# Reading a minibinder's interface with signal peptidase I

A tryptophan on a strand stood out in this binding site, which was otherwise made mostly of loops. The target was signal peptidase I from Verrucomicrobiaceae, and the design was an 82-residue minibinder.

Target sequence: MAKNKMPIKMISRSFAAVVIVASLVGCTKKKMRYESASMEPAIKSGEVIYVDLKAYSGVGPIRWDVVVFESPVGGGGHWASRVVGLPGETIDIRSGNVVIDGKEETLPPRLSIGGYKLPKGDLASSAPGPVSFPFKIPAGSYFVLGDNVGNALDSRYWGGLDDAKILGKVPGK

Starting binder: MKKALQVYWRDEDGILYTIFISREEDGKFSIWFFFGDEPPIYLEVDPSKEAVRKKLEELAEEYPIPEEVIEEILDFVEEELN

Computed backbone of the complex, before any changes:
């Protein structure tokens, strides 16, 4: 019986986590191919997604939305992550659970497996953005996590996501 | 302005590995390496192809990093250095 495991040679690259394809005619949604494993299983790597560019006209993201945003590391591309913390909230992560303003939240099942981990390596203590918990989310900012918590460079490492960086919503995720 | 590259792959057992590399405002490269449920590895590397190659090859001694991943990252580094 043939193995379903992918060989080590399966490699994907991008200058951005998401490659934006021109929008369909008469539509406020943009078609994108998501070239990251950071949102698995909600978004598989290589999956074509649609970004609702008008989702946040007048209001911001709500908790559990999947948003596409400009990379916080500058210079390139768009990433996707799930909104977990809202502006002005204080977020903590305890024993794999999210605590918002002192109250434990029920996580979607795939987010219950891990939390923040201190990085390792020669300069781990100088890594940008180990977030101190509890973390007060600035006004106009969000705290986001990748659904694939072990393979996502998200707010646990770089802090709040400025709402000005948010492009739109990935509906149905 | 800095740019970033993300590369991911799976080994024969399906374990996911991801490298994020970006060029920082000070000109150095930062590398985040994620694998399994382990703490990620963070590296800060001088802005040269040779320095980045050396660090990637050191990681490859412990982790199954394909040569084509190393070459893709080095191509990105070369583009950023002009």
């Amino acid at each position: 019986m043939a193995k379903n495991k992918m060989p080590i040679k399966m490699i994907s690259r991008s200058f951005a986590a998401v490659v934006i394809v021109a929008s369909l005619v008469g539509c406020t949604k943009k078609k994108m191919r998501y070239e990251s494993a950071s949102m698995e299983p909600a978004i598989k790597s290589g999956e074509v997604i649609y970004v609702d560019l008008k989702a946040y006209s007048g209001v911001g993201p709500i908790r559990w939305d999947v948003v596409v945003f400009e990379s916080p590391v500058g210079g390139g591309g768009h990433w996707a992550s799930r909104v977990v913390g809202l502006p002005g909230e204080t977020i903590d992560i305890r024993s794999g659970n999210v605590v918002i303003d002192g109250k434990e939240e029920t996580l979607p099942p795939r987010l219950s497996i891990g939390g923040y981990k201190l990085p390792k390596g020669d300069l781990a203590s100088s890594a940008p953005g180990p977030v101190s918990f509890p973390f007060k989310i600035p006004a106009g900012s969000y705290f986001v996590l990748g659904d694939n918590v072990g393979n996502a460079l998200d707010s646990r490492y770089w802090g709040g996501l400025d709402d000005a960086k948010i492009l739109g919503k990935v509906p149905g995720k | 302005m800095k740019k970033a590259l993300q590369v991911y792959w799976r080994d024969e057992d399906g374990i996911l590995y991801t490298i994020f590399i970006s060029r920082e405002e000070d000109g150095k490269f930062s590398i985040w390496f994620f694998f399994g449920d382990e703490p990620p590895i963070y590296l800060e590397v001088d802005p040269s192809k040779e320095a980045v190659r050396k660090k990637l090859e050191e990681l490859a001694e412990e982790y199954p990093i394909p040569e084509e991943v190393i070459e893709e990252i080095l191509d990105f580094v070369e583009e950023e250095l002009n």

That tryptophan was the target's Trp79. At the start, the binder's Phe20 lay against it and the target's Leu153, while the binder's Trp32 and Phe34 covered Leu153 and Tyr157. The binder's first strand met a more polar patch around the target's Ser36 and Ser45.

Every structure and outcome here came from a prediction model, and none from a laboratory measurement. All mutations were in the binder, and each mutant was compared with its parent, the best design up to that point.

## 1. p.Asp13Glu/p.Glu68Arg

This pair was predicted to be neutral. Neither the loop position 13 nor position 68, in the second helix, had a steady contact before or after. The pose shifted, but even the charge reversal found no partner on the target.

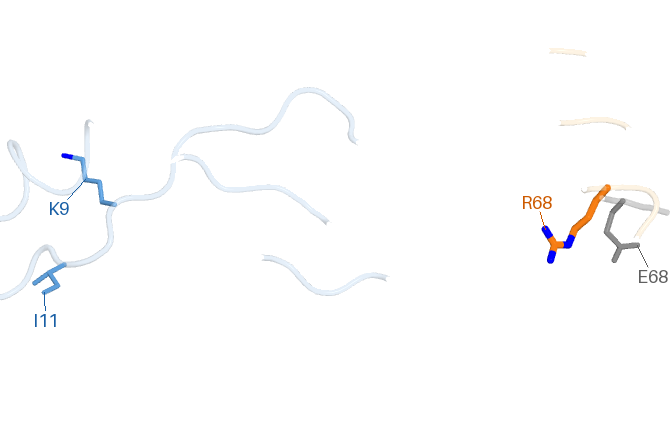
The p.Glu68Arg mutation near the target's Lys9 and Ile11, with the old side chain gray, the new one orange and target residues blue. Each close-up shows one of several predicted models, with close polar atoms joined by dashes; the text counts only contacts that most of the models share.

## 2. p.Ile41Gln

The prediction for p.Ile41Gln was also neutral. On the fourth strand, Ile41 had rested against the target's Lys120, whereas glutamine held no lasting contact. As the pose moved, the binder's Trp32 left the target's Pro119 and Pro128, and its Phe20 reached the target's Val73. The Lys120 contact appeared dispensable.

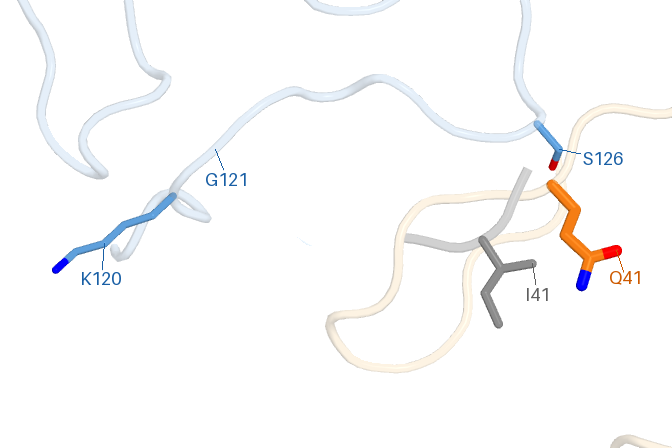
The p.Ile41Gln mutation with the target's Lys120, Gly121 and Ser126.

## 3. p.Gln6Glu/p.Leu16Met

Together, these mutations were predicted to be beneficial, and the mutant became the parent. On the first strand, Glu6 kept glutamine's hydrogen bond to the target's Ser36. On the second, Met16 touched the target's Ala37 and Asn151, as leucine had.

A carboxylate accepts hydrogen bonds well, and methionine bends to fit shallow surfaces, so either could have helped. The contacts did not explain the gain: the pose shifted, and the binder's Pro40 even lost a backbone hydrogen bond to the target's Lys120.

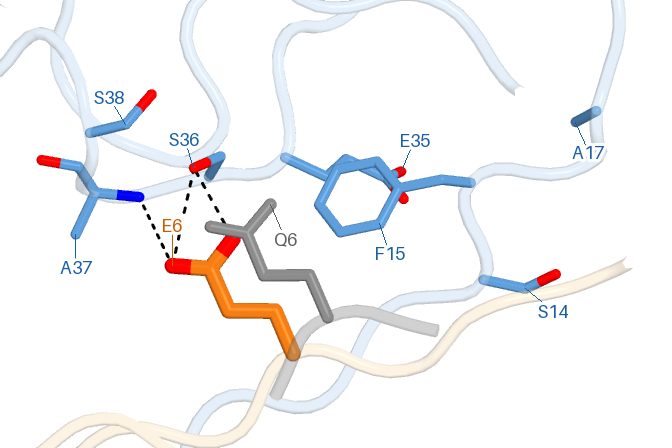
The p.Gln6Glu mutation with the target's Glu35, Ser36, Ala37 and Ser38.

## 4. p.Arg10Gln/p.Phe20Trp

This combination was predicted to be deleterious and was dropped. The binder's Arg10 had no steady partner in the parent, and glutamine only grazed the target's Lys9 and Met10. Trp20 met the target's Trp79 and Leu153, just as phenylalanine had.

The larger ring may have fitted less comfortably, though either mutation could have been responsible. The shifted pose added contacts elsewhere, including some with the target's Ile11 and Ser12, yet fared worse.

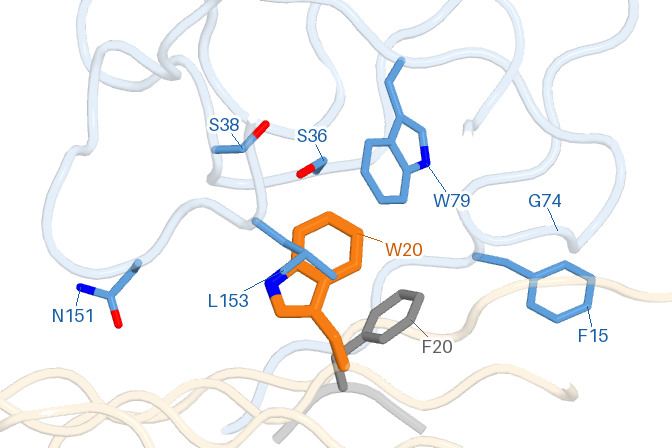
The p.Phe20Trp mutation with the target's Trp79, Asn151 and Leu153.

## 5. p.Tyr8His/p.Asp11Tyr

A beneficial prediction carried both of these first-strand mutations forward. Tyr8 had touched the target's Ala37 and hydrogen-bonded to its Ser45. His8 preserved both interactions and also lay against the target's Ser36, suggesting that a compact polar ring suited these small residues. Position 11 made no steady contact either way, though an indirect contribution remained possible.

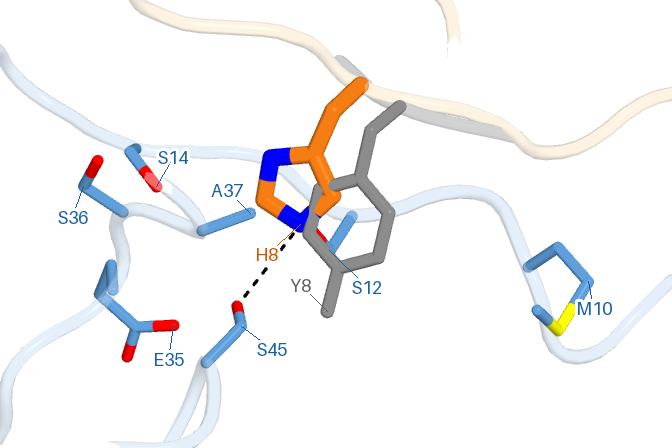
The p.Tyr8His mutation with the target's Ser36, Ala37 and Ser45.

## 6. p.Leu5Trp/p.Phe20Gly

These two were predicted to be strongly deleterious. The mutant could not be placed on the target with confidence, so its contacts were unknown. In the parent, Leu5 had no steady partner, while Phe20 covered the target's Trp79 and Leu153. Glycine removed that hydrophobic cover and tends to destabilize strands, making it the likelier cause, although the bulky Trp5 was not tested separately.

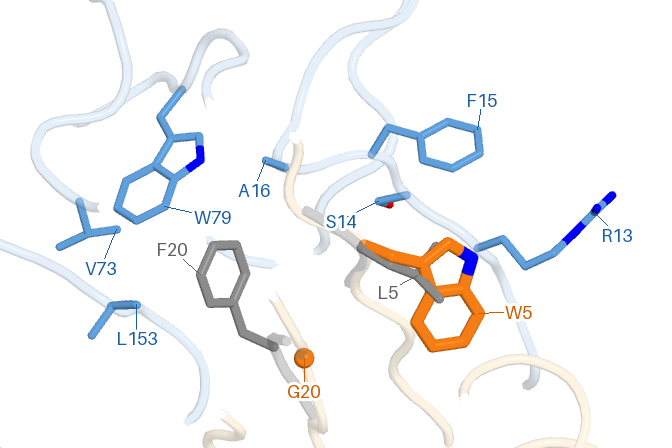
The p.Leu5Trp/p.Phe20Gly mutant laid onto the parent's pose, with the target's Val73, Trp79 and Leu153.

## 7. p.Glu6Leu/p.Phe76Asn

The prediction here was strongly deleterious, with no reliable binding pose. The binder's Glu6 had hydrogen-bonded to the target's Ser36 and the backbone of Ala37, which leucine's side chain could not do. Phe76, in the binder's second helix, had no steady target contact, but a polar replacement might have weakened the binder's own core. Either loss could have mattered.

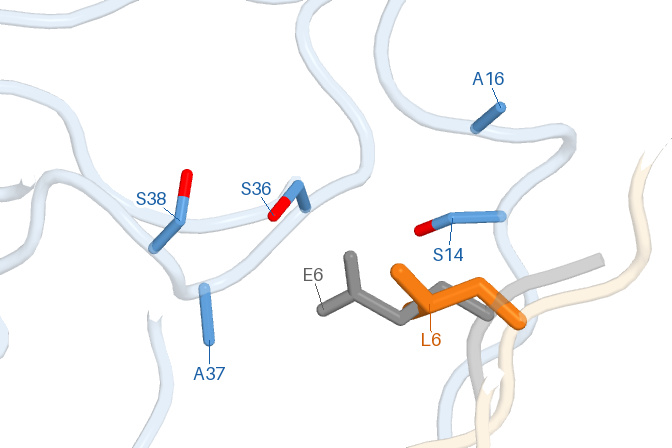
The p.Glu6Leu mutation laid onto the parent's pose, with the target's Ser36, Ala37 and Ser38.

## 8. p.Lys3Arg

This conservative swap was predicted to be neutral. Near the binder's N terminus, Lys3 had formed a backbone hydrogen bond with the target's Gly75. In the shifted pose, Arg3 instead sat near the target's Arg13. Neighboring positive charges usually repel, but no clear penalty emerged.

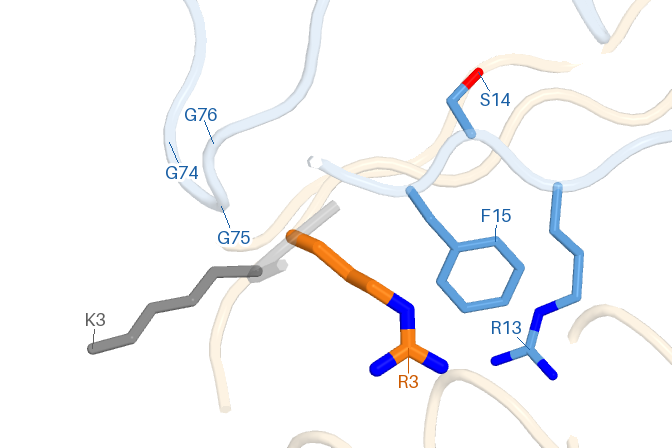
The p.Lys3Arg mutation with the target's Arg13, Gly74, Gly75 and Gly76.

## 9. p.His8Asn/p.Glu72Asp

The pair came out neutral in the prediction, and the parent stayed. Asn8 gave up histidine's contacts with the target's Ser36, Ala37 and Ser45, hydrogen-bonding to its Ser12 instead. Asp72 formed a salt bridge with the target's Arg13, where glutamate had lacked a partner. The new pose also paired the binder's first strand with backbone at the target's Met10 and Ala16, so gains may have offset losses.

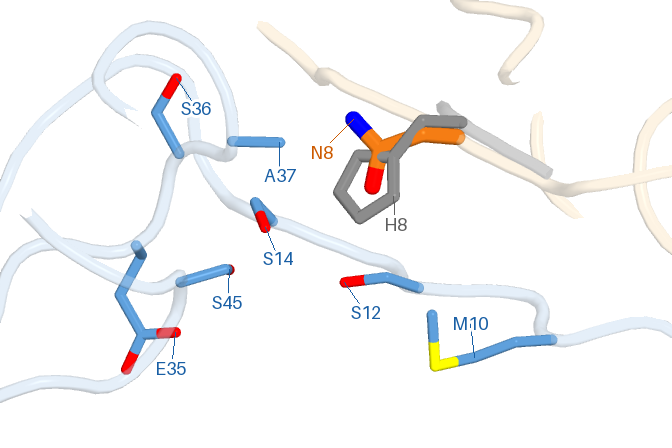
The p.His8Asn mutation with the target's Ser12, Ser36, Ala37 and Ser45.

## 10. p.Ala4Glu/p.Glu38Arg

This mutant was predicted to be beneficial and took over as parent. On the first strand, Ala4 had touched only the target's Gly75. Glu4 kept that contact, lay against the target's Trp79, and hydrogen-bonded to both Ser71 and Trp79.

A serine hydroxyl and an indole NH are natural donors for a carboxylate, making Glu4 the more plausible contributor. Loop position 38 had no steady contact before or after, but the two effects were not separated.

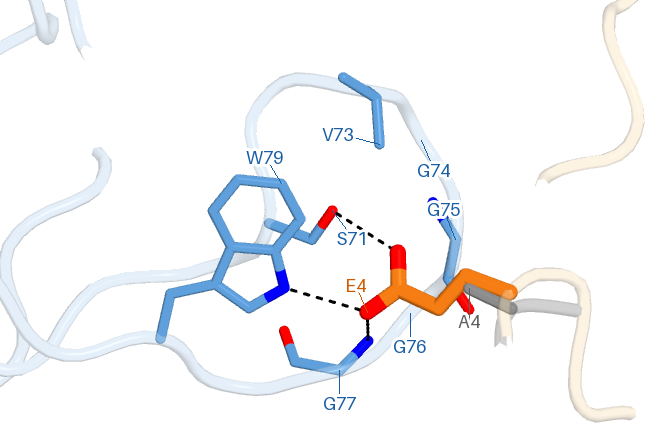
The p.Ala4Glu mutation with the target's Ser71, Gly75 and Trp79.

## 11. p.His8Asn/p.Trp32Phe

In combination, these were predicted to be strongly deleterious. Asn8 again left the target's Ser36, Ala37 and Ser45, this time for a backbone hydrogen bond with its Ile11. On the third strand, Phe32 kept the target's Leu153 and Tyr157 but lost tryptophan's contact with Leu123. The binder's Phe20 also left the target's Val73 as the pose moved.

Asn8 had been tolerated in mutant 9, which cast suspicion on the smaller ring at position 32. However, that mutant had a different parent and a possibly compensating salt bridge.

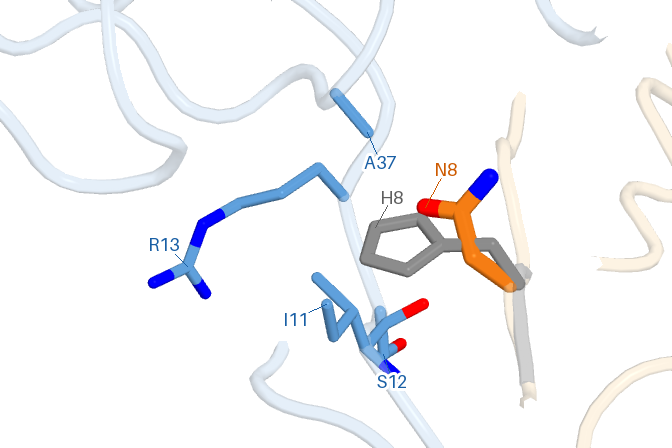
The p.His8Asn mutation, with the parent laid onto the new pose, beside the target's Ile11, Ser12, Arg13 and Ala37.

## 12. p.Met16Leu

Restoring the original leucine was predicted to be deleterious. Met16 had spanned the target's Ala37 and Asn151. Leu16 kept Asn151 and added a backbone hydrogen bond there, but lost Ala37 in a shifted pose. This single mutation showed that the predictions preferred methionine in this parent, perhaps because its longer, unbranched chain reached both partners more easily.

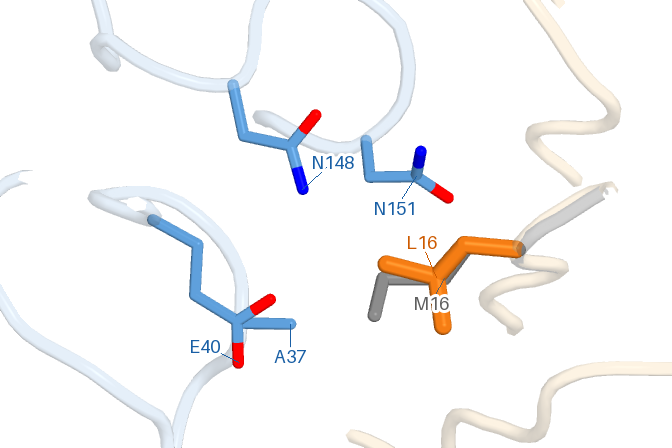
The p.Met16Leu mutation, with the parent laid onto the new pose, beside the target's Ala37, Glu40, Asn148 and Asn151.

## 13. p.Glu12Lys

Reversing this charge was predicted to be neutral. Position 12 sat in the loop between the binder's first two strands, where neither side chain engaged the target steadily.

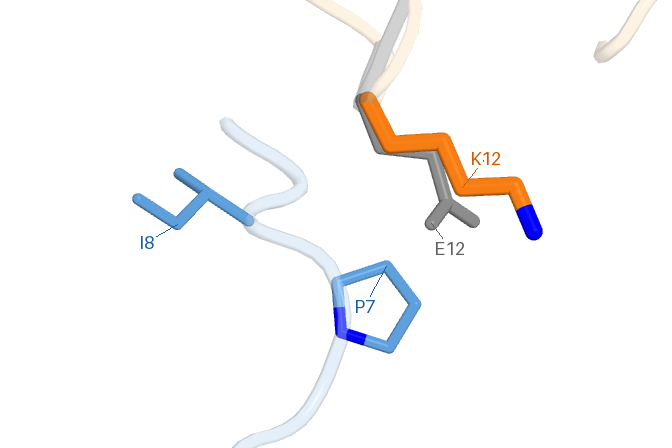
The p.Glu12Lys mutation, with the parent laid onto the new pose, near the target's Pro7 and Ile8.

## 14. p.Ser22Tyr

On its own, p.Ser22Tyr was predicted to be beneficial, and it was carried forward. On the second strand, serine had only brushed the target's Val73, whereas tyrosine settled against it. The pose adjusted, and the binder's Phe20 gave up its own Val73 contact. A broad ring probably covered this hydrophobic loop residue better than serine could.

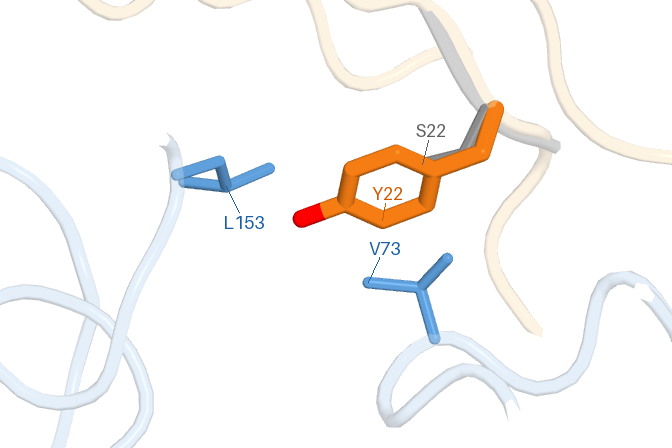
The p.Ser22Tyr mutation, with the parent laid onto the new pose, beside the target's Val73 and Leu153.

## 15. p.Glu4Lys/p.Phe20Leu

A deleterious prediction set this pair aside. Lys4 still touched the target's Trp79, but lost glutamate's hydrogen bonds to Ser71 and Trp79 and its contacts with Met10 and Gly75. Leu20 retained the target's Leu153. In the shifted pose, the binder's Tyr22 gained the target's Gly74 and Gly75, while its Phe34 lost the target's Tyr157.

Lysine's side chain cannot accept hydrogen bonds, which offered one explanation. The smaller residue at position 20 may also have contributed.

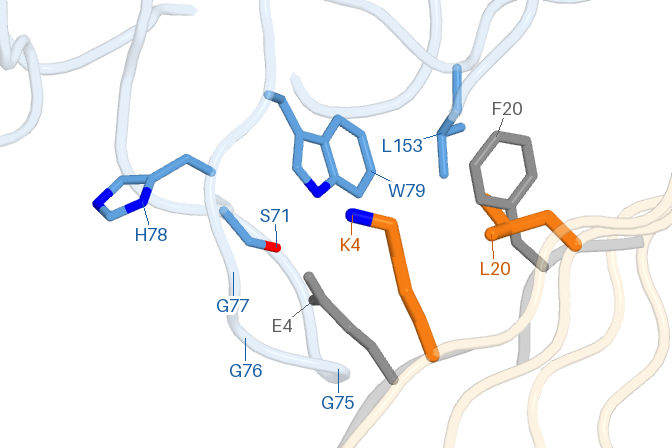
The p.Glu4Lys/p.Phe20Leu mutations with the target's Ser71, Gly75, Trp79 and Leu153.

## 16. p.Glu12Lys

In the newer parent, this reversal was again predicted to be neutral. The binder's Glu12 now touched the target's Ala2, and lysine lost that contact as the pose shifted. Touching the tip of the target's chain apparently mattered little.

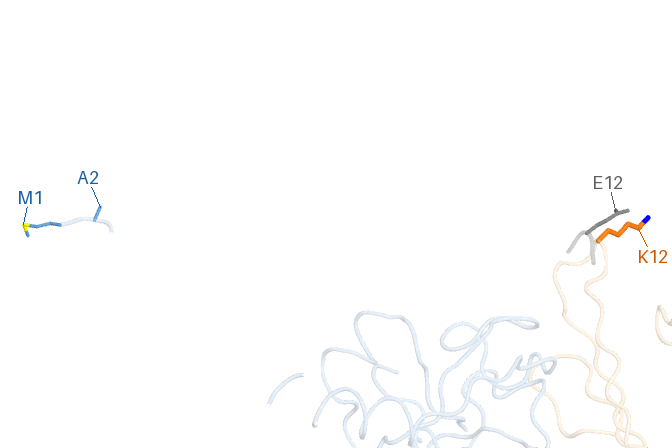
The p.Glu12Lys mutation near the target's Met1 and Ala2.

## 17. p.Met16Leu/p.Leu43Glu

This pair was predicted to be deleterious. As in mutant 12, the pose moved, and Leu16 lost the target's Ala37 while keeping Asn151 and adding a backbone hydrogen bond to it. Position 43, on the fourth strand, had no steady partner either way. Losing methionine could have been enough to explain the result, leaving the effect of Glu43 unknown.

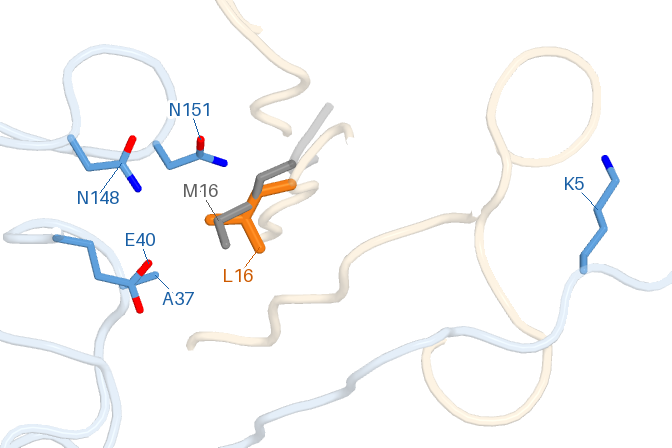
The p.Met16Leu mutation with the target's Ala37, Glu40, Asn148 and Asn151.

## 18. p.Glu12Tyr/p.Tyr22Arg

The predicted effect of these mutations was strongly deleterious. Tyr12 lost the contact with the target's Ala2. Arg22 still reached the target's Val73, but the pose shifted and the binder's Glu4 left the target's Gly75.

Position 12 had twice tolerated lysine, so Arg22 was the likelier cause: a flexible, charged chain may have covered valine less well than a ring. An effect of Tyr12 could not be excluded.

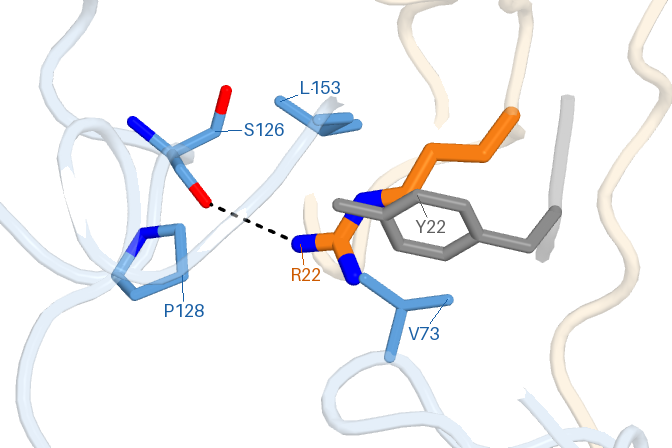
The p.Tyr22Arg mutation with the target's Val73, Ser126, Pro128 and Leu153.

## What this target wants from a binder

The best design was mutant 14, which carried p.Ala4Glu/p.Gln6Glu/p.Tyr8His/p.Asp11Tyr/p.Leu16Met/p.Ser22Tyr/p.Glu38Arg. It was predicted to be far better than the starting binder, and its interface was modelled with confidence.

Final binder: MKKELEVHWRYEDGIMYTIFIYREEDGKFSIWFFFGDRPPIYLEVDPSKEAVRKKLEELAEEYPIPEEVIEEILDFVEEELN

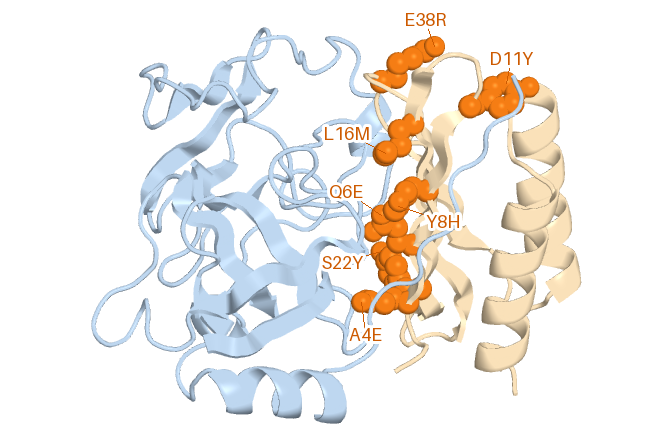
The final complex, with the target pale blue, the binder pale orange and side chains that differ from the start shown as orange spheres.

Along the binder's first strand, the predictions favored hydrogen-bonding side chains: Glu4 for the target's Ser71 and Trp79, Glu6 for its Ser36 and Ala37 backbone, and His8 for its Ser45. Each arrived with a second mutation, so their individual contributions remained inferred.

The clearest evidence lay on the second strand. Single mutations favored flexible Met16 across the target's Ala37 and Asn151, and aromatic Tyr22 against its Val73.

The favored designs also kept an aromatic surface, with the binder's Phe20 on the target's Leu153 and its Trp32 and Phe34 on both Leu153 and Tyr157. The binder's Thr18 hydrogen-bonded to the target's Asn151, and its Tyr42 covered the target's Ala127 and Pro128. Positions 18, 34 and 42 were never varied.

The predictions disfavored leucine at binder position 16. Within double mutants, they also disfavored lysine at 4, leucine at 6, arginine at 22, phenylalanine at 32, and tryptophan, glycine or leucine at 20. Extra contacts with the target's N-terminal segment changed from pose to pose and brought no consistent gain. Overall, the predictions favored hydrogen-bond acceptors facing the target's serines and tryptophan, and aromatic rings over its Val73, Leu153 and Tyr157.